Mutating an antibody Fv against a DUF4911 domain-containing protein

Target, a DUF4911 domain-containing protein from Saganbacteria: MKNSIDYYIKVPAKDIHFWCPFFEAFEGMLVLRTPNPPEGEIGILHISVSPDFKEQFEGEVKKHGLEFTNI

Starting Fv, with heavy (HC) and light (LC) chains each numbered sequentially: VH: QVQLVESGPALVKPTQTLTLTCSFSGFSLSDSEIGISWIRQPPGKALEWLALITSFDGKSYSSSLKTRLTISKDTSKSQVVLTMTNMDPVDTATYYCARLIINFETRSFYLDLWGRGTLVTVSS VL: QPVLTQPPSASGTPGQRVTISCSGSSSYIEYSPISWYQQVPGTAPKLLIYGNSNRASGVPDRFSGSKSATSASLAISGLQSEDEADYYCAAFDGSGSRETVFGGGTKLTVL

Predicted structure:
């Protein structure tokens, strides 16, 4: 996806089965990349977001108390 | 009152395209915690999931029927539409729409409210 | 692809306890919360249990759900004649197709 914005979101590893399909339901506005669980109990979701969807996406992340991170 | 109602033709000829409308009230698809699914049930047989659309216009389809299905929504009319191409007598079934709940407390997805269903017969 | 297997039938007498099983591959059942639906003949399905063990609003506490690593169960205690229905388990396949997968259904007869 050209001009996409990359986000990294921390989720508990046990909840990946829920958050992956939740974000994948936005197909066309974002792309979920392969998750990398770099630190045991914590999973990292790599999500590339269309600029037009940026504000709505960030709102969803905040609404659910999820935390952005850097790799 | 939360309600879903299916509408569409009772009889469709083989090869025709079926169009079904789910009209709902008492909730809005502008809420990120809601979706609409379509499910069918051939007479005397098990439930078969067909498609899902969410408030973000996210869509998913049954893997076996994916090439025949299209789902869309009109949030302003509180409607979801399913089309299914190239109908065949084996597609005779009761078609239901149902509300999908995304429950963030239990980390689960489930169908909490169903329409009454509409019988579609595919026959020449 | 994921398959949820239920016995095709079950039976019990009024007042007894009946269980209905729902099994699948261990990786699938272990991670996917199960929901249960009741379908009285001639009617639409109705949600009974979500998230493995949570009763839907208005569902009597004699209905209960549980899950282990390899299977889920719906239990009905104090069986009543109106419990005669078809019962379906379901799971949402979040790891692949984003589909709801239904079991084949269990016809419960109250003797």
């Amino acid at each position: 996806m050209k001009n996409s914005i990359d986000y990294y979101i921390k989720v508990p590893a046990k909840d990946i089965h829920f958050w992956c399909p939740f974000f994948e339901a936005f197909e066309g506005m974002l792309v979920l990349r392969t998750p990398n669980p770099p630190e045991g109990e914590i999973g990292i979701l790599h999500i590339s977001v269309s600029p037009d969807f940026k504000e709505q996406f960030e709102g969803e992340v905040k609404k659910h108390g999820l935390e952005f991170t850097n790799i | 009152q939360v309600q879903l109602v299916e509408s569409g033709p009772a009889l469709v000829k083989p090869t025709q395209t079926l169009t079904l409308t789910c009209s709902f009230s008492g909730f809005s698809l502008s809420d990120s915690e809601i979706g609409i699914s379509w499910i069918r049930q051939p007479p005397g047989k098990a439930l078969e999931w067909l498609a899902l659309i969410t408030s973000f216009d996210g869509k998913s389809y049954s893997s076996s029927l994916k090439t025949r299905l299209t789902i869309s929504k009109d949030t302003s009319k509180s409607q979801v539409v399913l089309t299914m191409t190239n109908m065949d007598p084996v597609d005779t079934a009761t078609y239901y729409c149902a509300r999908l709940i995304i429950n963030f407390e239990t980390r689960s997805f489930y169908l909490d409210l169903w329409g009454r269903g509409t019988l579609v017969t595919v026959s020449s | 692809q994921p398959v949820l297997t239920q016995p095709p039938s079950a039976s019990g007498t009024p007042g007894q306890r009946v269980t209905i099983s729902c099994s699948g591959s261990s990786s699938y059942i272990e991670y996917s919360p199960i929901s249960w639906y009741q379908q009285v003949p001639g009617t639409a399905p109705k949600l009974l249990i979500y998230g493995n063990s949570n009763r839907a609003s208005g569902v009597p506490d004699r209905f209960s759900g549980s899950k282990s690593a390899t299977s889920a169960s719906l239990a009905i205690s104090g069986l009543q004649s109106e419990d005669e229905a078809d019962y379906y388990c379901a799971a949402f396949d979040g790891s692949g197709s984003r589909e709801t997968v239904f079991g084949g259904g269990t016809k419960l007869t109250v003797l």

The structures and binding effects described here, however plausible, were computed and not measured.

1. The variant with HC I102T, HC S108Y and LC Y31Q looked like a large step backward in predicted binding. In the parent sequence, HC I102 lay against target F18 and F22, HC S108 grazed F18, and LC Y31 made a backbone hydrogen bond with target H17. The variant could not be placed reliably. Polar threonine may have suited the aromatic patch poorly, but no mutation was tested alone.

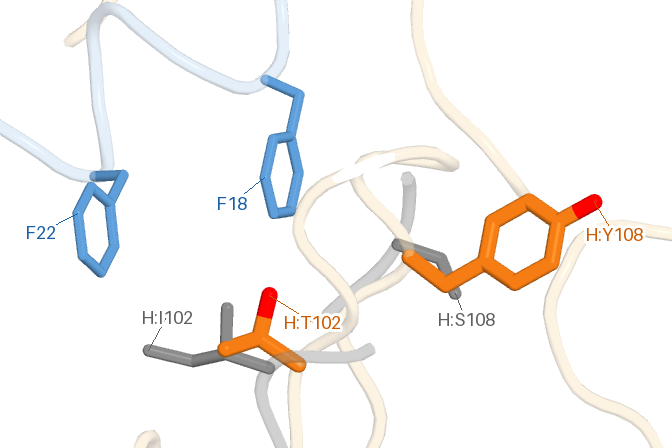
HC I102T and HC S108Y overlaid on the parent pose, with old side chains gray, new ones orange, and target F18 and F22 blue. These views use one predicted model apiece and draw its polar contacts as dashes; only those that persist from model to model count as bonds in the text.

2. If HC I102T, HC S108I and LC G94S were made, binding would be expected to suffer badly. LC G94 had only brushed target H17 and P21, and no dependable pose emerged to show new contacts. The recurrence of HC I102T cast suspicion on losing a hydrophobic side chain beside target F18 and F22, although both variants also enlarged HC S108.

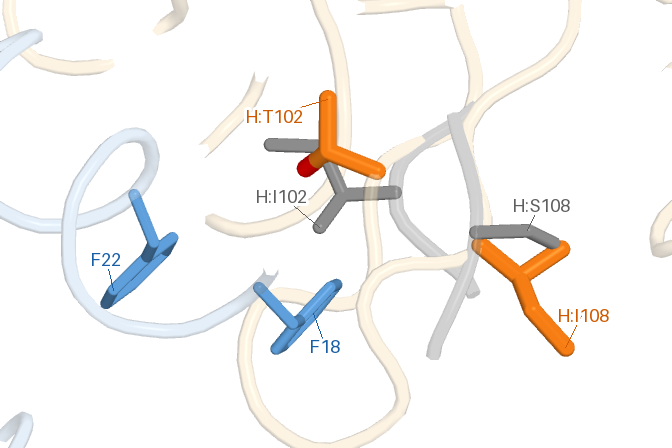
HC I102T and HC S108I overlaid on the parent pose, with target F18 and F22.

3. It seemed that HC F56T with HC N103D left predicted affinity higher. In CDR-H2, HC F56 had rested against target F26, Q56 and E60. Threonine kept the F26 contact and hydrogen-bonded to the backbone of target A25, suggesting that a small polar group fitted here. HC 103 skimmed target F18 before and after, while LC P33 gained contact with target H17. Both mutations entered the parent sequence.

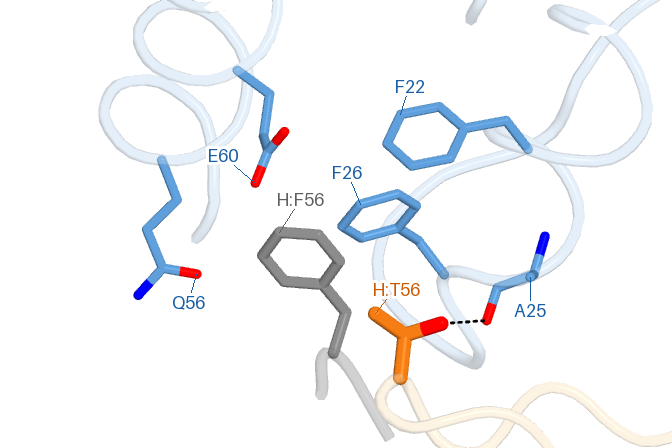
HC F56T with target F22, A25, F26, Q56 and E60.

4. What HC F104M, HC R107Y and LC F92V produced was much weaker modelled binding. HC F104 had contacted target F18, W19, F22 and H64, HC R107 had formed a salt bridge with target D15, and LC F92 had leaned on target P21. The new arrangement was uncertain, but tyrosine cannot supply arginine's charge, and valine may have been too short to reach the proline.

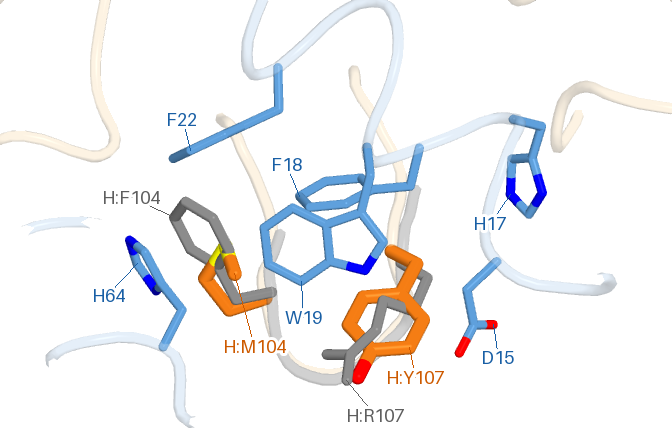
HC F104M and HC R107Y with target D15, H17, F18, W19, F22 and H64.

5. As for HC F104Y, HC R107K and LC G94K, this variant was predicted to bind far more loosely. It gave no trustworthy pose. Lysine kept the charge of HC R107, though perhaps not its fit against target D15 and F18. Alternatively, the added hydroxyl at HC 104, or a long side chain replacing LC G94 near target H17, C20 and P21, may have crowded the interface.

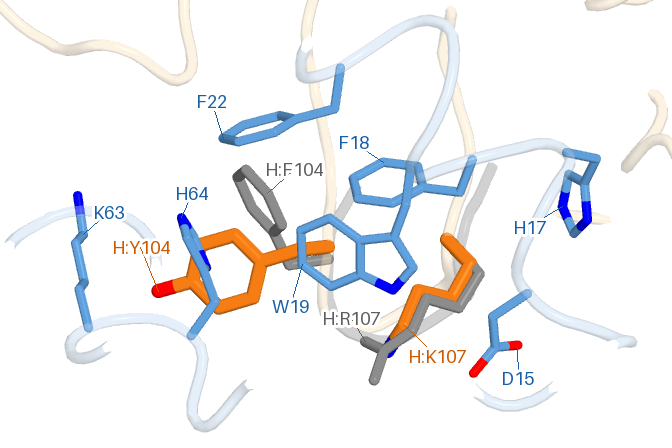
HC R107K and HC F104Y with target D15, H17, F18, W19, F22, K63 and H64.

6. Under HC D103Y, HC S108W and LC G94S, the computed interface became much weaker. All three original residues had made only glancing contact, the HC pair with target F18. Large rings may not have fitted at these margins, but without a credible pose the contacts did not explain the loss.

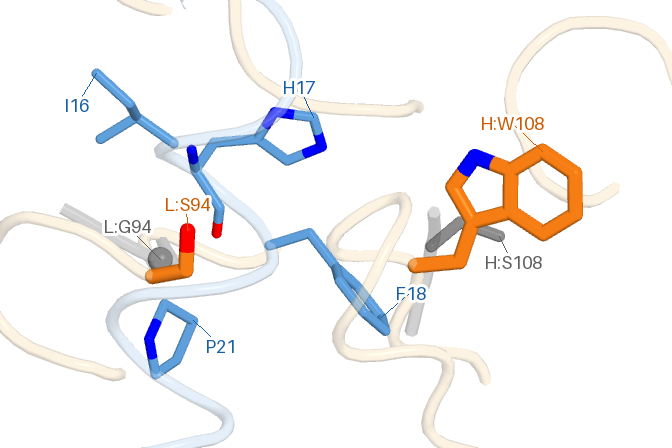
LC G94S and HC S108W overlaid on the parent pose, with target I16, H17, F18 and P21.

7. The variant with HC S32Q, HC F104P and HC F109Y looked like an improvement in predicted binding. Tyrosine at HC 109 preserved the ring's packing against target F18 and P21 and added hydrogen bonding to the backbone of target F18 and F22, a plausible source of the gain. Proline at HC 104 retained target F18 and H64 but gave up W19 and F22. HC 32 had no lasting contact in either parent or variant. Its neighbour HC E33 gained a hydrogen bond to target H64, while approaching the like charge of target E60. All three mutations were carried forward.

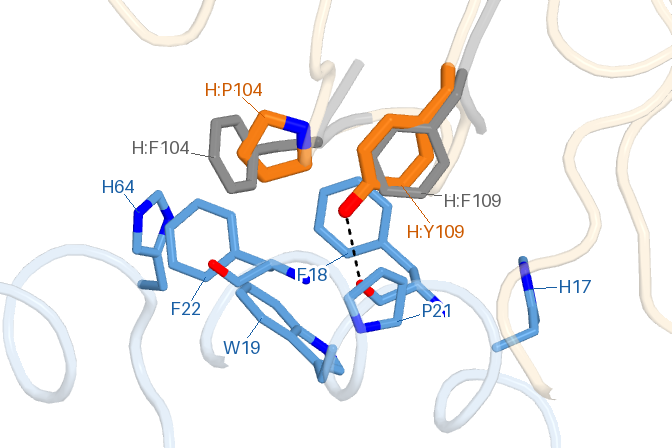
HC F109Y and HC F104P with target H17, F18, W19, P21, F22 and H64.

8. If HC Y109K, LC G94S and LC S95P were made, binding would be severely compromised, according to the prediction. The bound geometry was unresolved. Lysine lacked the ring and hydroxyl with which HC Y109 had engaged target F18, P21 and F22. LC S95 had scarcely met target H17, but proline there could have reshaped CDR-L3.

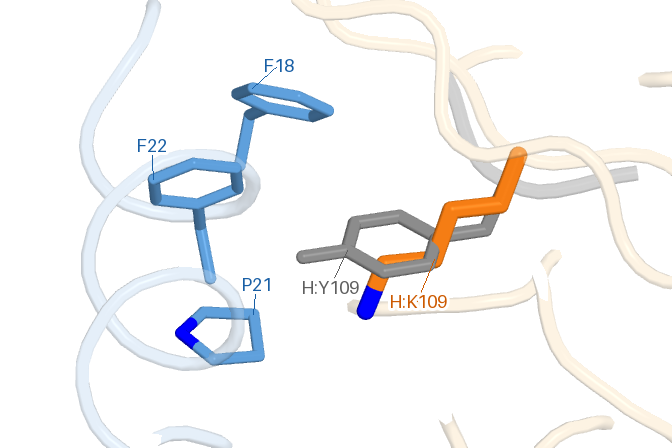
HC Y109K overlaid on the parent pose, with target F18, P21 and F22.

9. It appeared that HC Y109N, LC G94S and LC S95E left computed affinity far lower. No convincing complex emerged. Asparagine can hydrogen-bond, but probably lacked tyrosine's reach and its broad surface against target F18 and P21. The LC mutations near target H17 could also have contributed.

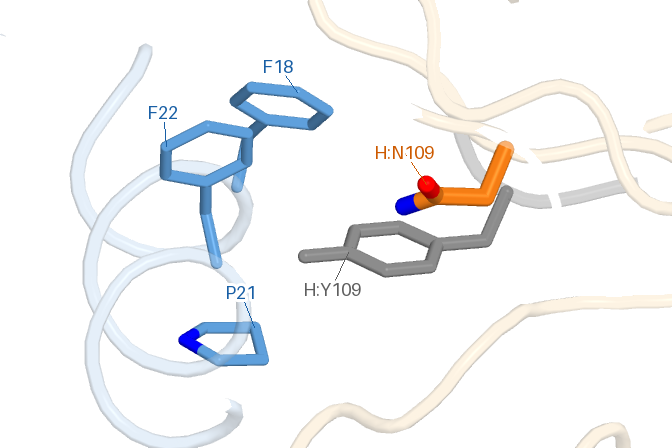
HC Y109N with target F18, P21 and F22.

10. What HC T56F, HC P104F and HC Y109R produced was a steep fall in predicted binding. The variant had no reliable placement. The reversion at HC 56 removed the hydroxyl beside target A25. Both restored phenylalanines had been accommodated in the starting design, however, so the likelier cause was a charged side chain replacing the HC 109 ring against target F18 and P21.

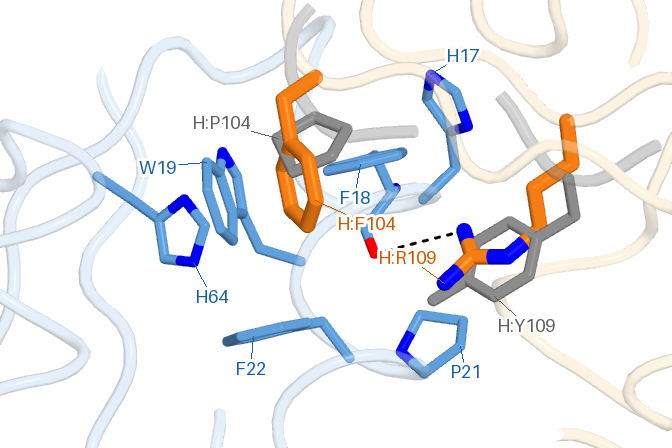
HC Y109R and HC P104F with target H17, F18, W19, P21, F22 and H64.

11. As for HC P104A, LC I29F and LC Y31N, this variant was predicted to bind more tightly. Alanine at HC 104 still touched target F18 but no longer H64. Asparagine at LC 31 preserved the packing against target K14 and the backbone hydrogen bond with target H17, and LC 29 made no persistent contact in either form. The contacts at these positions did not account for the gain. All three mutations joined the parent sequence.

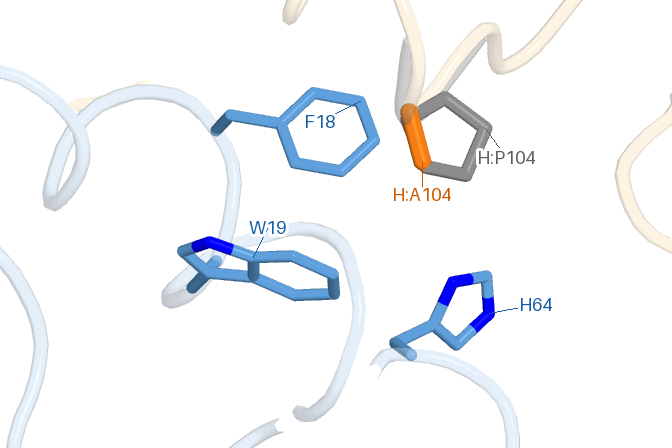
HC P104A with target F18, W19 and H64.

12. Under HC T56S, LC S95Q and LC R98L, the modelled interface became far weaker. Leucine at LC 98 still met target P21 but lost the salt bridge to target E24. Serine at HC 56 kept target A25 and F26 but lost the backbone pairing with E27, and LC 95 no longer grazed target H17. Hydrogen bonds from HC Q32 to target K63 and from HC G58 to target A25 also disappeared. Retained packing apparently could not compensate for these polar losses.

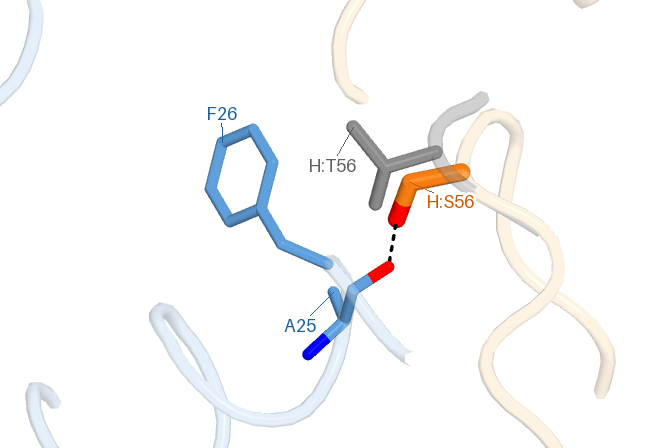
HC T56S with target A25 and F26.

13. The variant with HC T56R, HC D57L and LC P33I looked like a major setback for predicted binding. HC T56 had fitted along target A25, F26 and E27, with HC D57 at the fringe, while LC P33 had rested on target H17. The new contacts could not be established. Arginine may have disturbed the close approach of the backbones, or losing proline may have loosened CDR-L1.

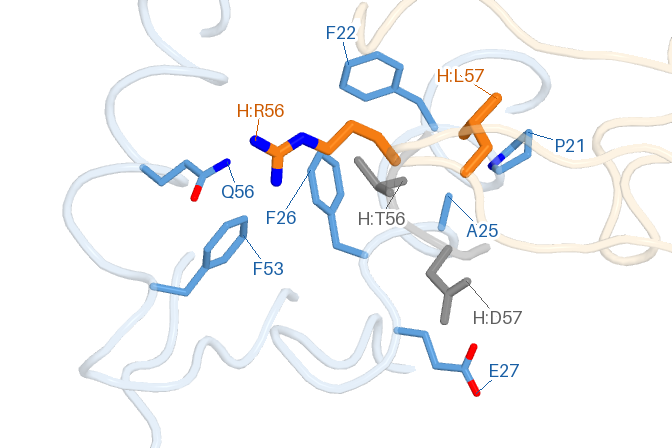
HC T56R and HC D57L with target P21, F22, A25, F26, E27, F53 and Q56.

14. If HC T56D, HC I102V and LC S95D were made, binding would be expected to drop sharply. With the pose in doubt, explanations remained tentative. Aspartate at HC 56 would have put a negative charge near target F26 and the acidic E27, and valine at HC 102 offered less hydrophobic surface to target F18 and F22.

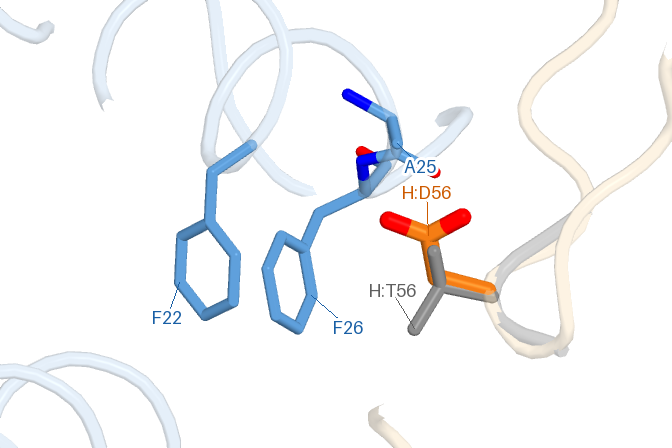
HC T56D overlaid on the parent pose, with target F22, A25 and F26.

15. It seemed that HC S108D with LC F92L left predicted affinity much lower. No well-defined complex resulted. Leucine removed the ring that had lain against target P21, as valine had in variant 4, and aromatic rings often stack well on proline. A new charge at HC 108, beside target F18, could equally have been responsible.

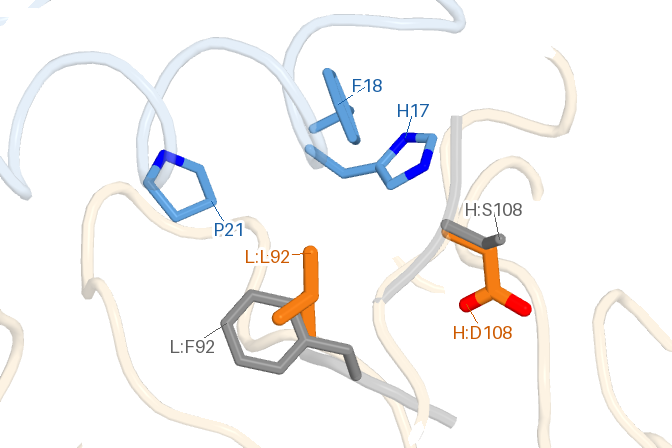
LC F92L and HC S108D with target H17, F18 and P21.

The best design overall was variant 11, which had a confidently modelled interface and far better predicted binding than the start. It carried HC S32Q, F56T, N103D, F104A and F109Y, together with LC I29F and Y31N.

Final sequence: VH: QVQLVESGPALVKPTQTLTLTCSFSGFSLSDQEIGISWIRQPPGKALEWLALITSTDGKSYSSSLKTRLTISKDTSKSQVVLTMTNMDPVDTATYYCARLIIDAETRSYYLDLWGRGTLVTVSS VL: QPVLTQPPSASGTPGQRVTISCSGSSSYFENSPISWYQQVPGTAPKLLIYGNSNRASGVPDRFSGSKSATSASLAISGLQSEDEADYYCAAFDGSGSRETVFGGGTKLTVL

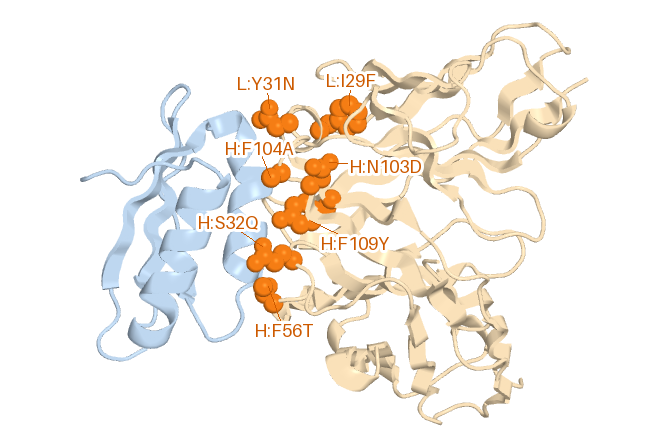
The final complex, with the target pale blue, the binder pale orange, and side chains that differ from the start as orange spheres.

The predictions favored a binder that covered target F18, P21 and F22 with hydrophobic side chains: isoleucine at HC 102, an aromatic ring at LC 92, and tyrosine at HC 109, which also hydrogen-bonded to the target backbone. Around this core they favored arginines at HC 107 and LC 98, paired with target D15 and E24 respectively. Threonine at HC 56 and glycine at HC 58 held the target backbone around A25, HC Q32 and E33 supplied polar partners for target K63 and H64, and LC N31 and P33 met target H17. At HC 104, alanine sufficed.

The predictions disfavored variants that shortened HC I102, removed the ring at HC 109 or LC 92, replaced either arginine, or put a charge at HC 56. Every variant that altered the lightly contacting HC S108, LC G94 or LC S95 also fared poorly. Because mutations always came in groups, each of these preferences remained an inference.